# A nanobody against a DUF309 domain-containing protein

The starting design is a 121-residue nanobody that sits against a helical surface of a DUF309 domain-containing protein from unclassified Acidobacteriota.

Target sequence: MNPEAKQENLRRGLELFNQRRFFDCHEALEAIWLEESESEKPFYQGLIQVAAGFHQLLEKRNPKGALSLVGAGAEKLRRYPPDSHGLDVAGLLRALEPWLAHLAAHGPTDDPPLPLLRPSR

Starting design: QVQLVETGGGLVQPGGSLRLSCTASGFPFSKYGFNWVRQAPGKGLEWLSSINDDGSTTTYADSVKGRFTISRDNAKNTLYLQMNSLQPDDTAVYFCARVPPALPPGVMKYWGQGTQVTVSS

Structure prediction before any mutation:
Amino acid sequence: MNPEAKQENLRRGLELFNQRRFFDCHEALEAIWLEESESEKPFYQGLIQVAAGFHQLLEKRNPKGALSLVGAGAEKLRRYPPDSHGLDVAGLLRALEPWLAHLAAHGPTDDPPLPLLRPSR
Amino acid sequence: QVQLVETGGGLVQPGGSLRLSCTASGFPFSKYGFNWVRQAPGKGLEWLSSINDDGSTTTYADSVKGRFTISRDNAKNTLYLQMNSLQPDDTAVYFCARVPPALPPGVMKYWGQGTQVTVSS
Repeated sequence: MNPEAKQENLRRGLELFNQRRFFDCHEALEAIWLEESESEKPFYQGLIQVAAGFHQLLEKRNPKGALSLVGAGAEKLRRYPPDSHGLDVAGLLRALEPWLAHLAAHGPTDDPPLPLLRPSR
Repeated sequence: QVQLVETGGGLVQPGGSLRLSCTASGFPFSKYGFNWVRQAPGKGLEWLSSINDDGSTTTYADSVKGRFTISRDNAKNTLYLQMNSLQPDDTAVYFCARVPPALPPGVMKYWGQGTQVTVSS
């Protein structure tokens, strides 16, 4: 994938994530992942797994699957710098922590705010 | 737009054969693995066969092994299922499913609309 196509898919993935279109988000990020280097594949897989987790939760009503996927995705993302690929990965990870706790506790409290995926400064 | 269209279903006598096709568009077909699955009347989904992206690895459910053959033609963006020695128990709607390579099995599969196979004596 040429750099311009990669950047467009990443921009589109961010937009779709924040619109809560998680299935479409995973499609855009998967297009990057399919052609990415072995050292960078886990980063995009991490984003894909977070998106897939929220799709499982919100569209498929599968909180157990959501916990597993969001957890696996967060674990991969923690391996990378907080501003990797021009994204606010640290901000995303902070937003995921209350979700991981919420899903693990079988939701006795109200849902946390859905995470946003933002460009880094 | 991602699209999978199954064709080749129909009515066949016991012992007969059919070849199903699944034509894909809207994504890089050669980058994905695929499954054939079926749903008999009043039953859940049954996995039948899997093929990897270049066709070098295929697997089959015991119920169809030796009778069904999965194949693909990446130049034509088409997946096939050759079905031989068909019996009434093979009566079902048959679906092809695209398997996302970055996610666990069964997560975020994209399905065709299916084609009806009826084996009647």

Residues are numbered sequentially along each chain, without an antibody scheme. Every structure and effect on binding described here comes from computation, not experiment.

The binder's CDR3 loop supplies most of the interface. Its P101, A102, L103 and P104 lie across target W33, Q45, I48, Q49, A52 and L69, while its M108 rests against target F23, H26, A52 and H55. Binder R98 forms a salt bridge with target E27. In CDR1, Y32 hydrogen-bonds to target E30 and joins K31 against target L34.

## 1. S56->G and V107->A

Binder S56, in CDR2, has no steady contact, and V107 only grazes target A52, Q56 and L69. The variant is predicted to be affinity-lowering, so the starting design remains the parent sequence. No reliable pose emerges, and the sparse original contacts do not explain the loss.

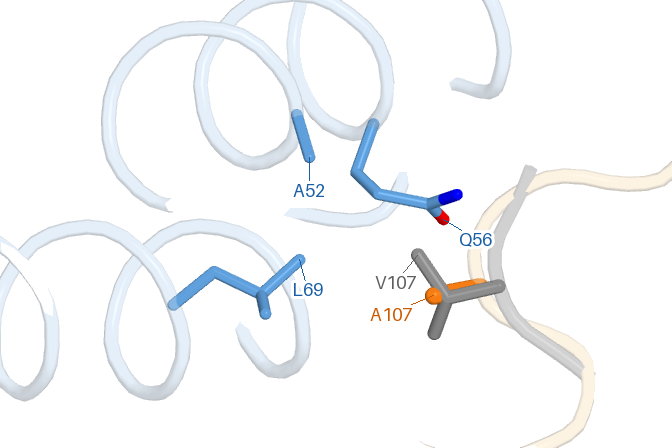
V107->A beside target A52, Q56 and L69, with the old side chain gray, the new one orange and target residues blue. Each close-up shows one of several predicted models, with close polar atoms joined by dashes; only those that persist from model to model count as bonds in the text.

## 2. A102->S and L103->N

Binder A102 touches target W33 and I48 and makes a backbone hydrogen bond to Q45. Its neighbor L103 lies against target I48, Q49 and A52. If these mutations are made, binding is expected to be far poorer. The design cannot be placed confidently, but burying two polar groups against a largely nonpolar patch is plausibly costly.

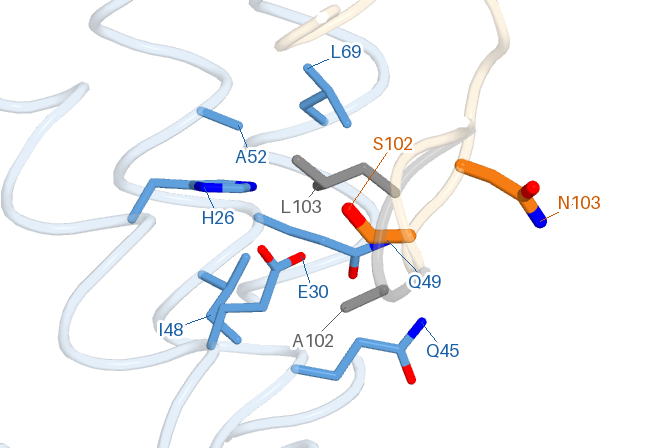
A102->S and L103->N near target Q45, I48, Q49 and A52.

## 3. D54->N and Y110->L

Binder D54 has no lasting contact, while Y110 leans on target F23. The prediction is that the pair strengthens binding, and both mutations enter the parent sequence. Neither new residue holds a contact, but binder V2 now meets target F23 and E27, and binder V107 settles onto target L69. Removing the ring may let neighbors approach, and removing a negative charge may suit this acidic site.

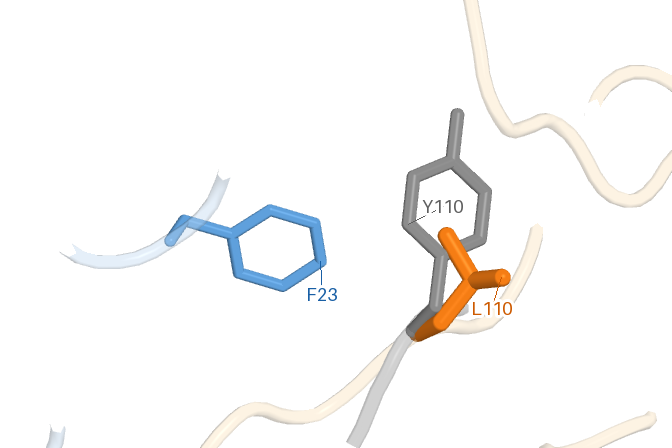
Y110->L beside target F23.

## 4. P100->A and K109->P

Binder P100 makes no steady contact, and K109 brushes target F23. This variant is computed to be affinity-enhancing and becomes the parent sequence. A100 lightly touches target H26 and E30, P109 still brushes target F23, and the contacts just gained by binder V2 and V107 disappear. Contacts do not explain the gain, though relocating a proline may favor the loop's bound shape.

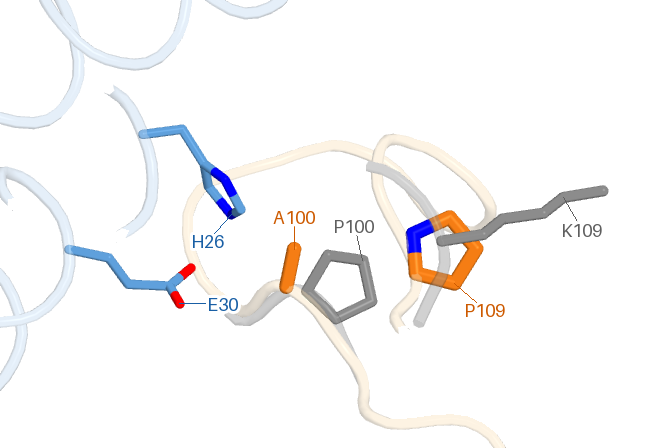
P100->A and K109->P with target H26 and E30.

## 5. Y32->L, L103->Y and P109->I

Binder Y32 hydrogen-bonds to target E30, L103 contacts target I48, Q49 and A52, and P109 skims target F23. With these mutations, predicted binding is much poorer. No dependable pose results. Leucine cannot replace the tyrosine's hydrogen bond, and a ring at 103 may be too bulky.

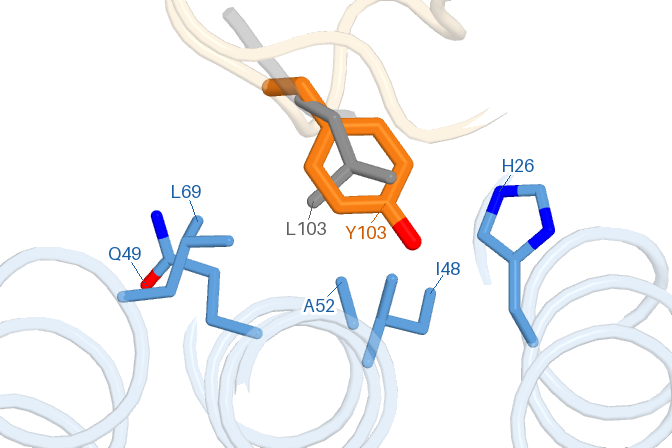
L103->Y near target I48, Q49 and A52.

## 6. R98->I and A102->S

Binder R98 pairs with target E27, and A102 sits against target W33 and I48. The expectation is that these mutations weaken binding greatly. The pose is uncertain, but isoleucine cannot form the salt bridge, and serine again brings a hydroxyl to a nonpolar contact.

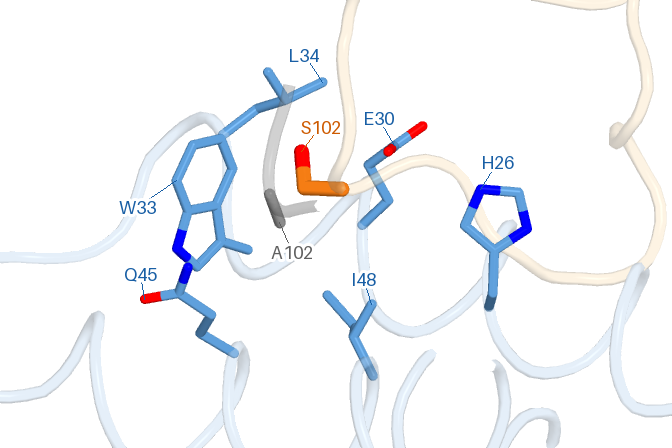
A102->S laid onto the parent's pose, near target W33, Q45 and I48.

## 7. S56->G, A100->S and M108->L

Binder S56 has no steady partner, A100 grazes target H26 and E30, and M108 nestles among target F23, H26, A52 and H55. The variant is modelled as affinity-enhancing, and all three mutations join the parent sequence.

S100 gains a hydrogen bond to target E30, although binder P101 loses contact with that glutamate. L108 keeps methionine's partners, and G56 still has none. The new bond and a less flexible hydrophobic side chain may both help, but neither is tested alone.

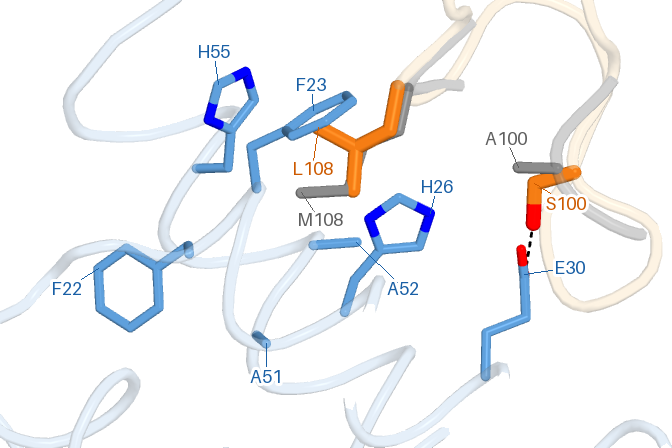
M108->L and A100->S with target F23, H26, E30, A52 and H55.

## 8. K31->M, L103->M and L108->F

Binder K31 rests on target L34, while the two leucines occupy patches on either side of target A52. If all three are replaced, binding is predicted to be far poorer. No trustworthy pose is found. The replacements are all hydrophobic, which suggests that shape, or the lost lysine charge, also matters.

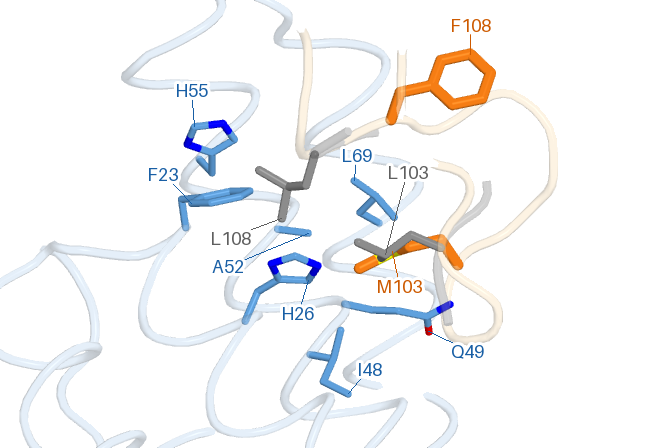
L103->M and L108->F among target F23, H26, I48, A52 and H55.

## 9. P104->S and L108->F

Binder P104 contacts target L69, and L108 contacts target F23, H26, A52 and H55. The calculation suggests that the pair weakens binding sharply. S104 loses its contact, whereas F108 keeps leucine's partners and adds target F22, and binder V2 reaches target E27. Losing proline's packing and rigidity, or crowding by the ring, may outweigh these additions.

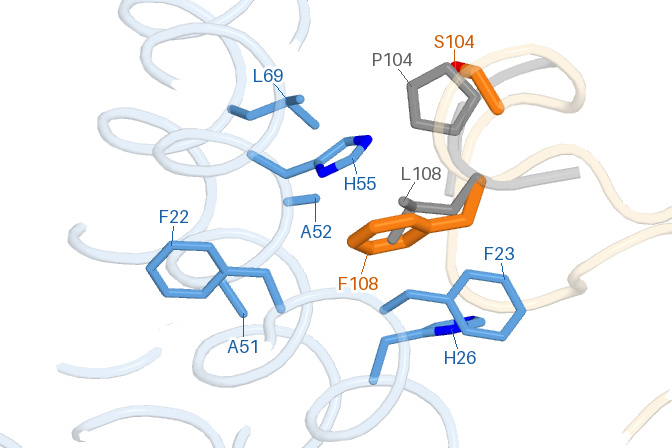
L108->F and P104->S with target F22, F23, H26, H55 and L69.

## 10. P104->V and L110->Q

Binder P104 lies on target L69, and L110 only skims target F23. The variant is predicted to be strongly affinity-lowering. V104 retains its partner and Q110 has none, but the pose shifts. Binder R98 and P101 gain contacts with target E30, and P101 a backbone hydrogen bond to target Q45. Meanwhile, binder Y32 leaves target E30 and binder A102 leaves target W33. Proline may therefore help hold the loop in register.

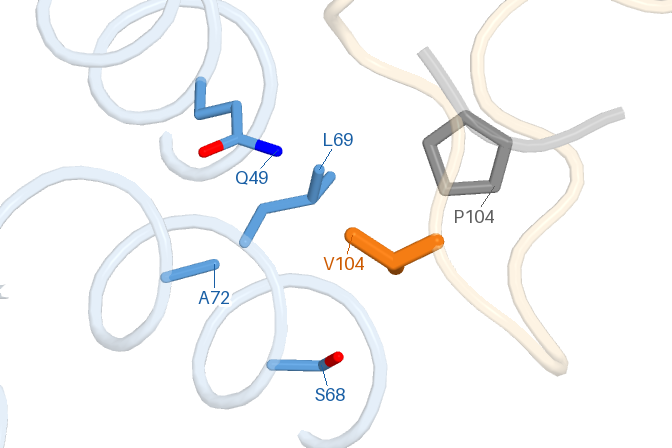
P104->V near target Q49, S68, L69 and A72.

## 11. Y32->N, A102->Y and P109->Y

Binder Y32 engages target E30 and L34, A102 fits against target W33 and I48, and P109 brushes target F23. Once these mutations are made, binding is expected to be much poorer. The pose is unresolved. Tyrosine probably overfills alanine's space, and asparagine may be too short to reach target E30.

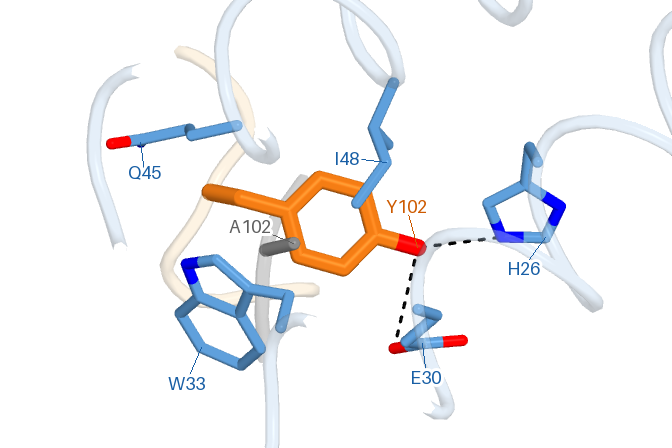
A102->Y near target W33, Q45 and I48.

## 12. R98->K, S100->F and L103->I

Binder R98 and S100 bond to target E27 and E30 respectively, and L103 meets target I48, Q49 and A52. The prediction is that these mutations weaken binding severely. No reliable pose is obtained. Phenylalanine removes serine's hydroxyl and adds bulk, so the two conservative replacements cannot be judged separately.

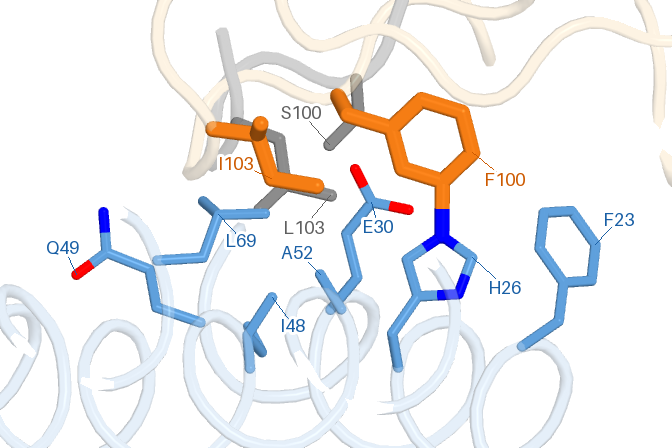
L103->I and S100->F with target H26, E30, I48 and A52.

## 13. P101->L and P104->L

These binder prolines rest on target W33 and L69 respectively. The variant is computed to be strongly affinity-lowering. Both leucines keep those partners, and L104 adds target S68 and A72. However, binder Y32 loses its hydrogen bond to target E30, and binder L103 loses target I48 and Q49. Larger, more flexible residues may gain local contact while displacing other anchors.

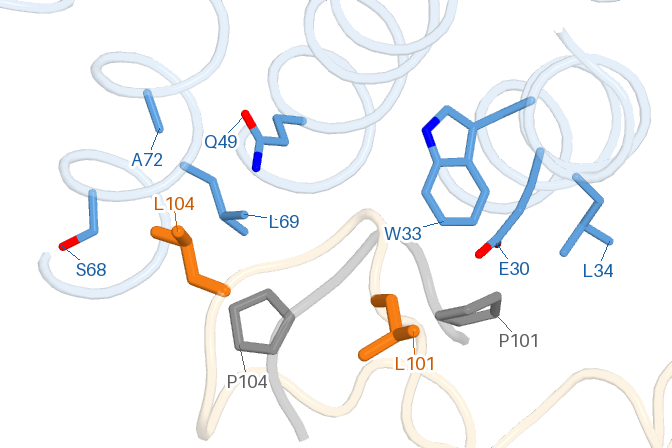
P104->L and P101->L with target W33, S68, L69 and A72.

## 14. S100->D, L103->I and L108->F

Binder S100 hydrogen-bonds to target E30, and the leucines flank target A52. If these mutations are made, modelled binding is far poorer. The placement is uncertain, but aspartate would put a negative charge near target E27 and E30, and both leucine replacements alter the packing shape.

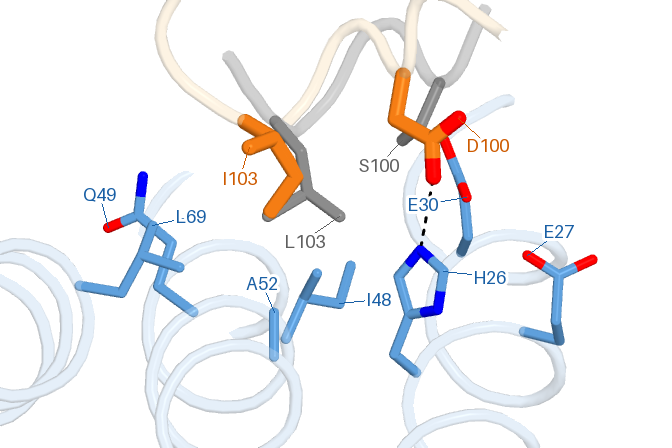
L103->I and S100->D near target E27, E30, I48 and A52.

## 15. S100->R and P101->M

Binder S100 bonds to target E30, and P101 lies against target W33. The expectation is that this pair weakens binding greatly. No convincing pose emerges. Although arginine complements the nearby acids, it may not fit, and methionine removes a backbone restraint.

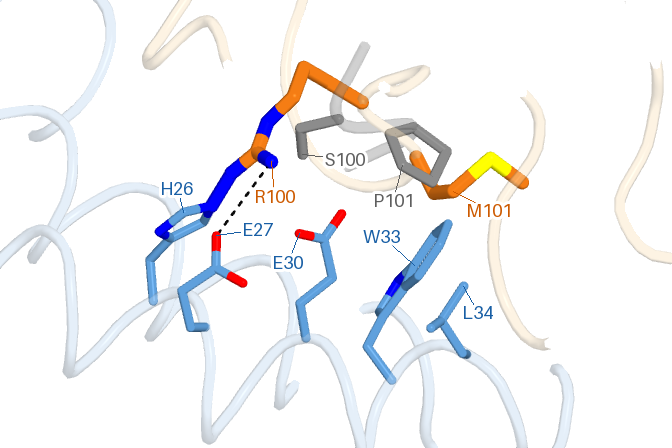
S100->R and P101->M near target E27, E30 and W33.

## 16. K31->R and L103->F

Binder K31 touches target L34, and L103 touches target I48, Q49 and A52. The variant is modelled as strongly affinity-lowering. R31 forms a salt bridge with target E35, while F103 meets target A52, Q56 and L69. The pose shifts, with the same gains and losses elsewhere as in design 10. The ring may not fit leucine's site, pushing the loop aside.

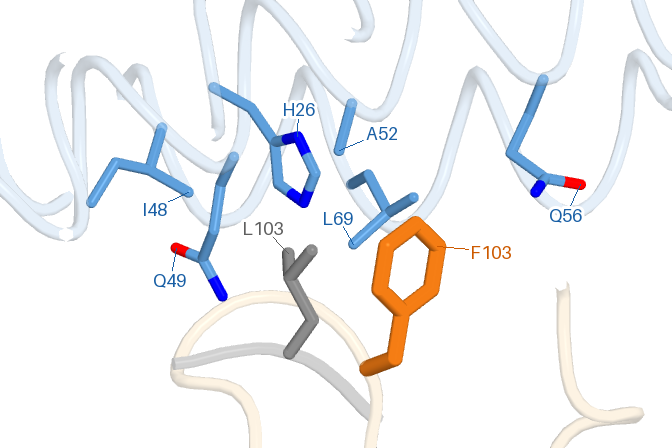
L103->F among target I48, Q49, A52, Q56 and L69.

## 17. K31->V and R98->N

Binder K31 leans on target L34, and R98 pairs with target E27. With both replaced, binding is predicted to be much poorer. The design has no dependable pose. Giving up the salt bridge and two positive charges probably reduces attraction to this acidic surface.

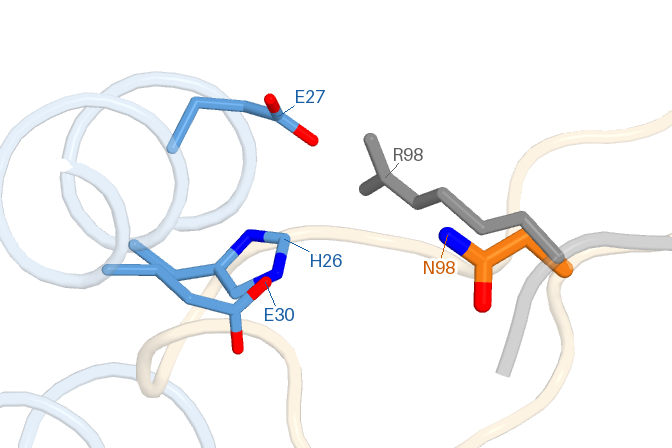
R98->N laid onto the parent's pose, beside target H26, E27 and E30.

## 18. R98->E and L108->H

Binder R98 bridges to target E27, and L108 sits among target F23, H26, A52 and H55. The calculation suggests that these mutations weaken binding severely. The pose is unresolved, but glutamate would be expected to repel target E27, and histidine brings polarity to a site that accepts methionine and leucine.

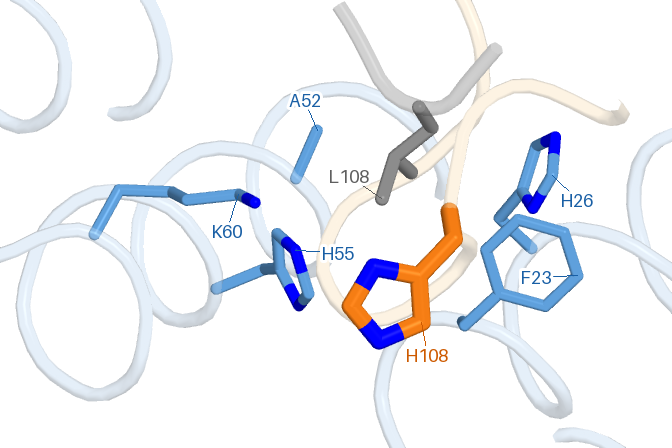
L108->H laid onto the parent's pose, among target F23, H26, A52 and H55.

## What the target asks of a binder

Design 7 is the best overall, carrying D54->N, S56->G, P100->S (by way of alanine), M108->L, K109->P and Y110->L. Its predicted binding is far better than that of the starting design, and its interface is modelled with moderate confidence.

Final design: QVQLVETGGGLVQPGGSLRLSCTASGFPFSKYGFNWVRQAPGKGLEWLSSINDNGGTTTYADSVKGRFTISRDNAKNTLYLQMNSLQPDDTAVYFCARVSPALPPGVLPLWGQGTQVTVSS

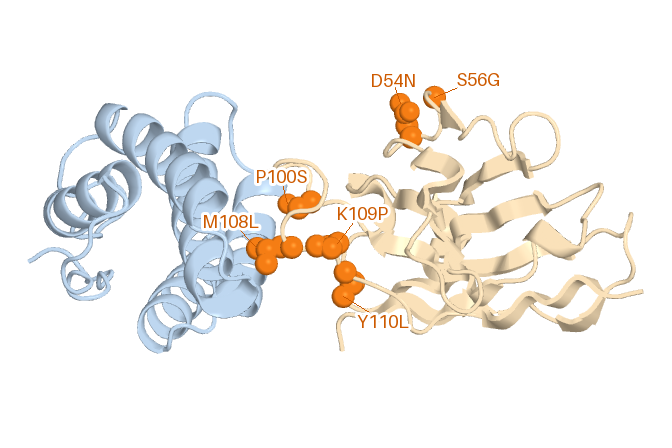
The final complex, with the target pale blue, the binder pale orange and side chains that differ from the start as orange spheres.

The predictions favor a binder that meets the target's acids with well-placed polar groups: arginine at 98 for target E27, and the hydroxyls of Y32 and S100 for target E30. Binder K31 adds packing against target L34.

Elsewhere, they favor closely fitting nonpolar side chains. A small alanine at 102 suits target W33 and I48, leucine at 103 suits target I48, Q49 and A52, and leucine at 108 suits target F23, H26, A52 and H55. Prolines at 101 and 104 cover target W33 and L69 and probably stiffen the loop.

The predictions disfavor designs that replace binder Y32, R98, L103 or either of those prolines, put bulk or charge at 100, enlarge 102, or place an aromatic ring at 108. Because mutations always come in groups, these preferences are inferences. Extra contacts alone do not ensure better predicted binding, particularly when existing anchors are displaced.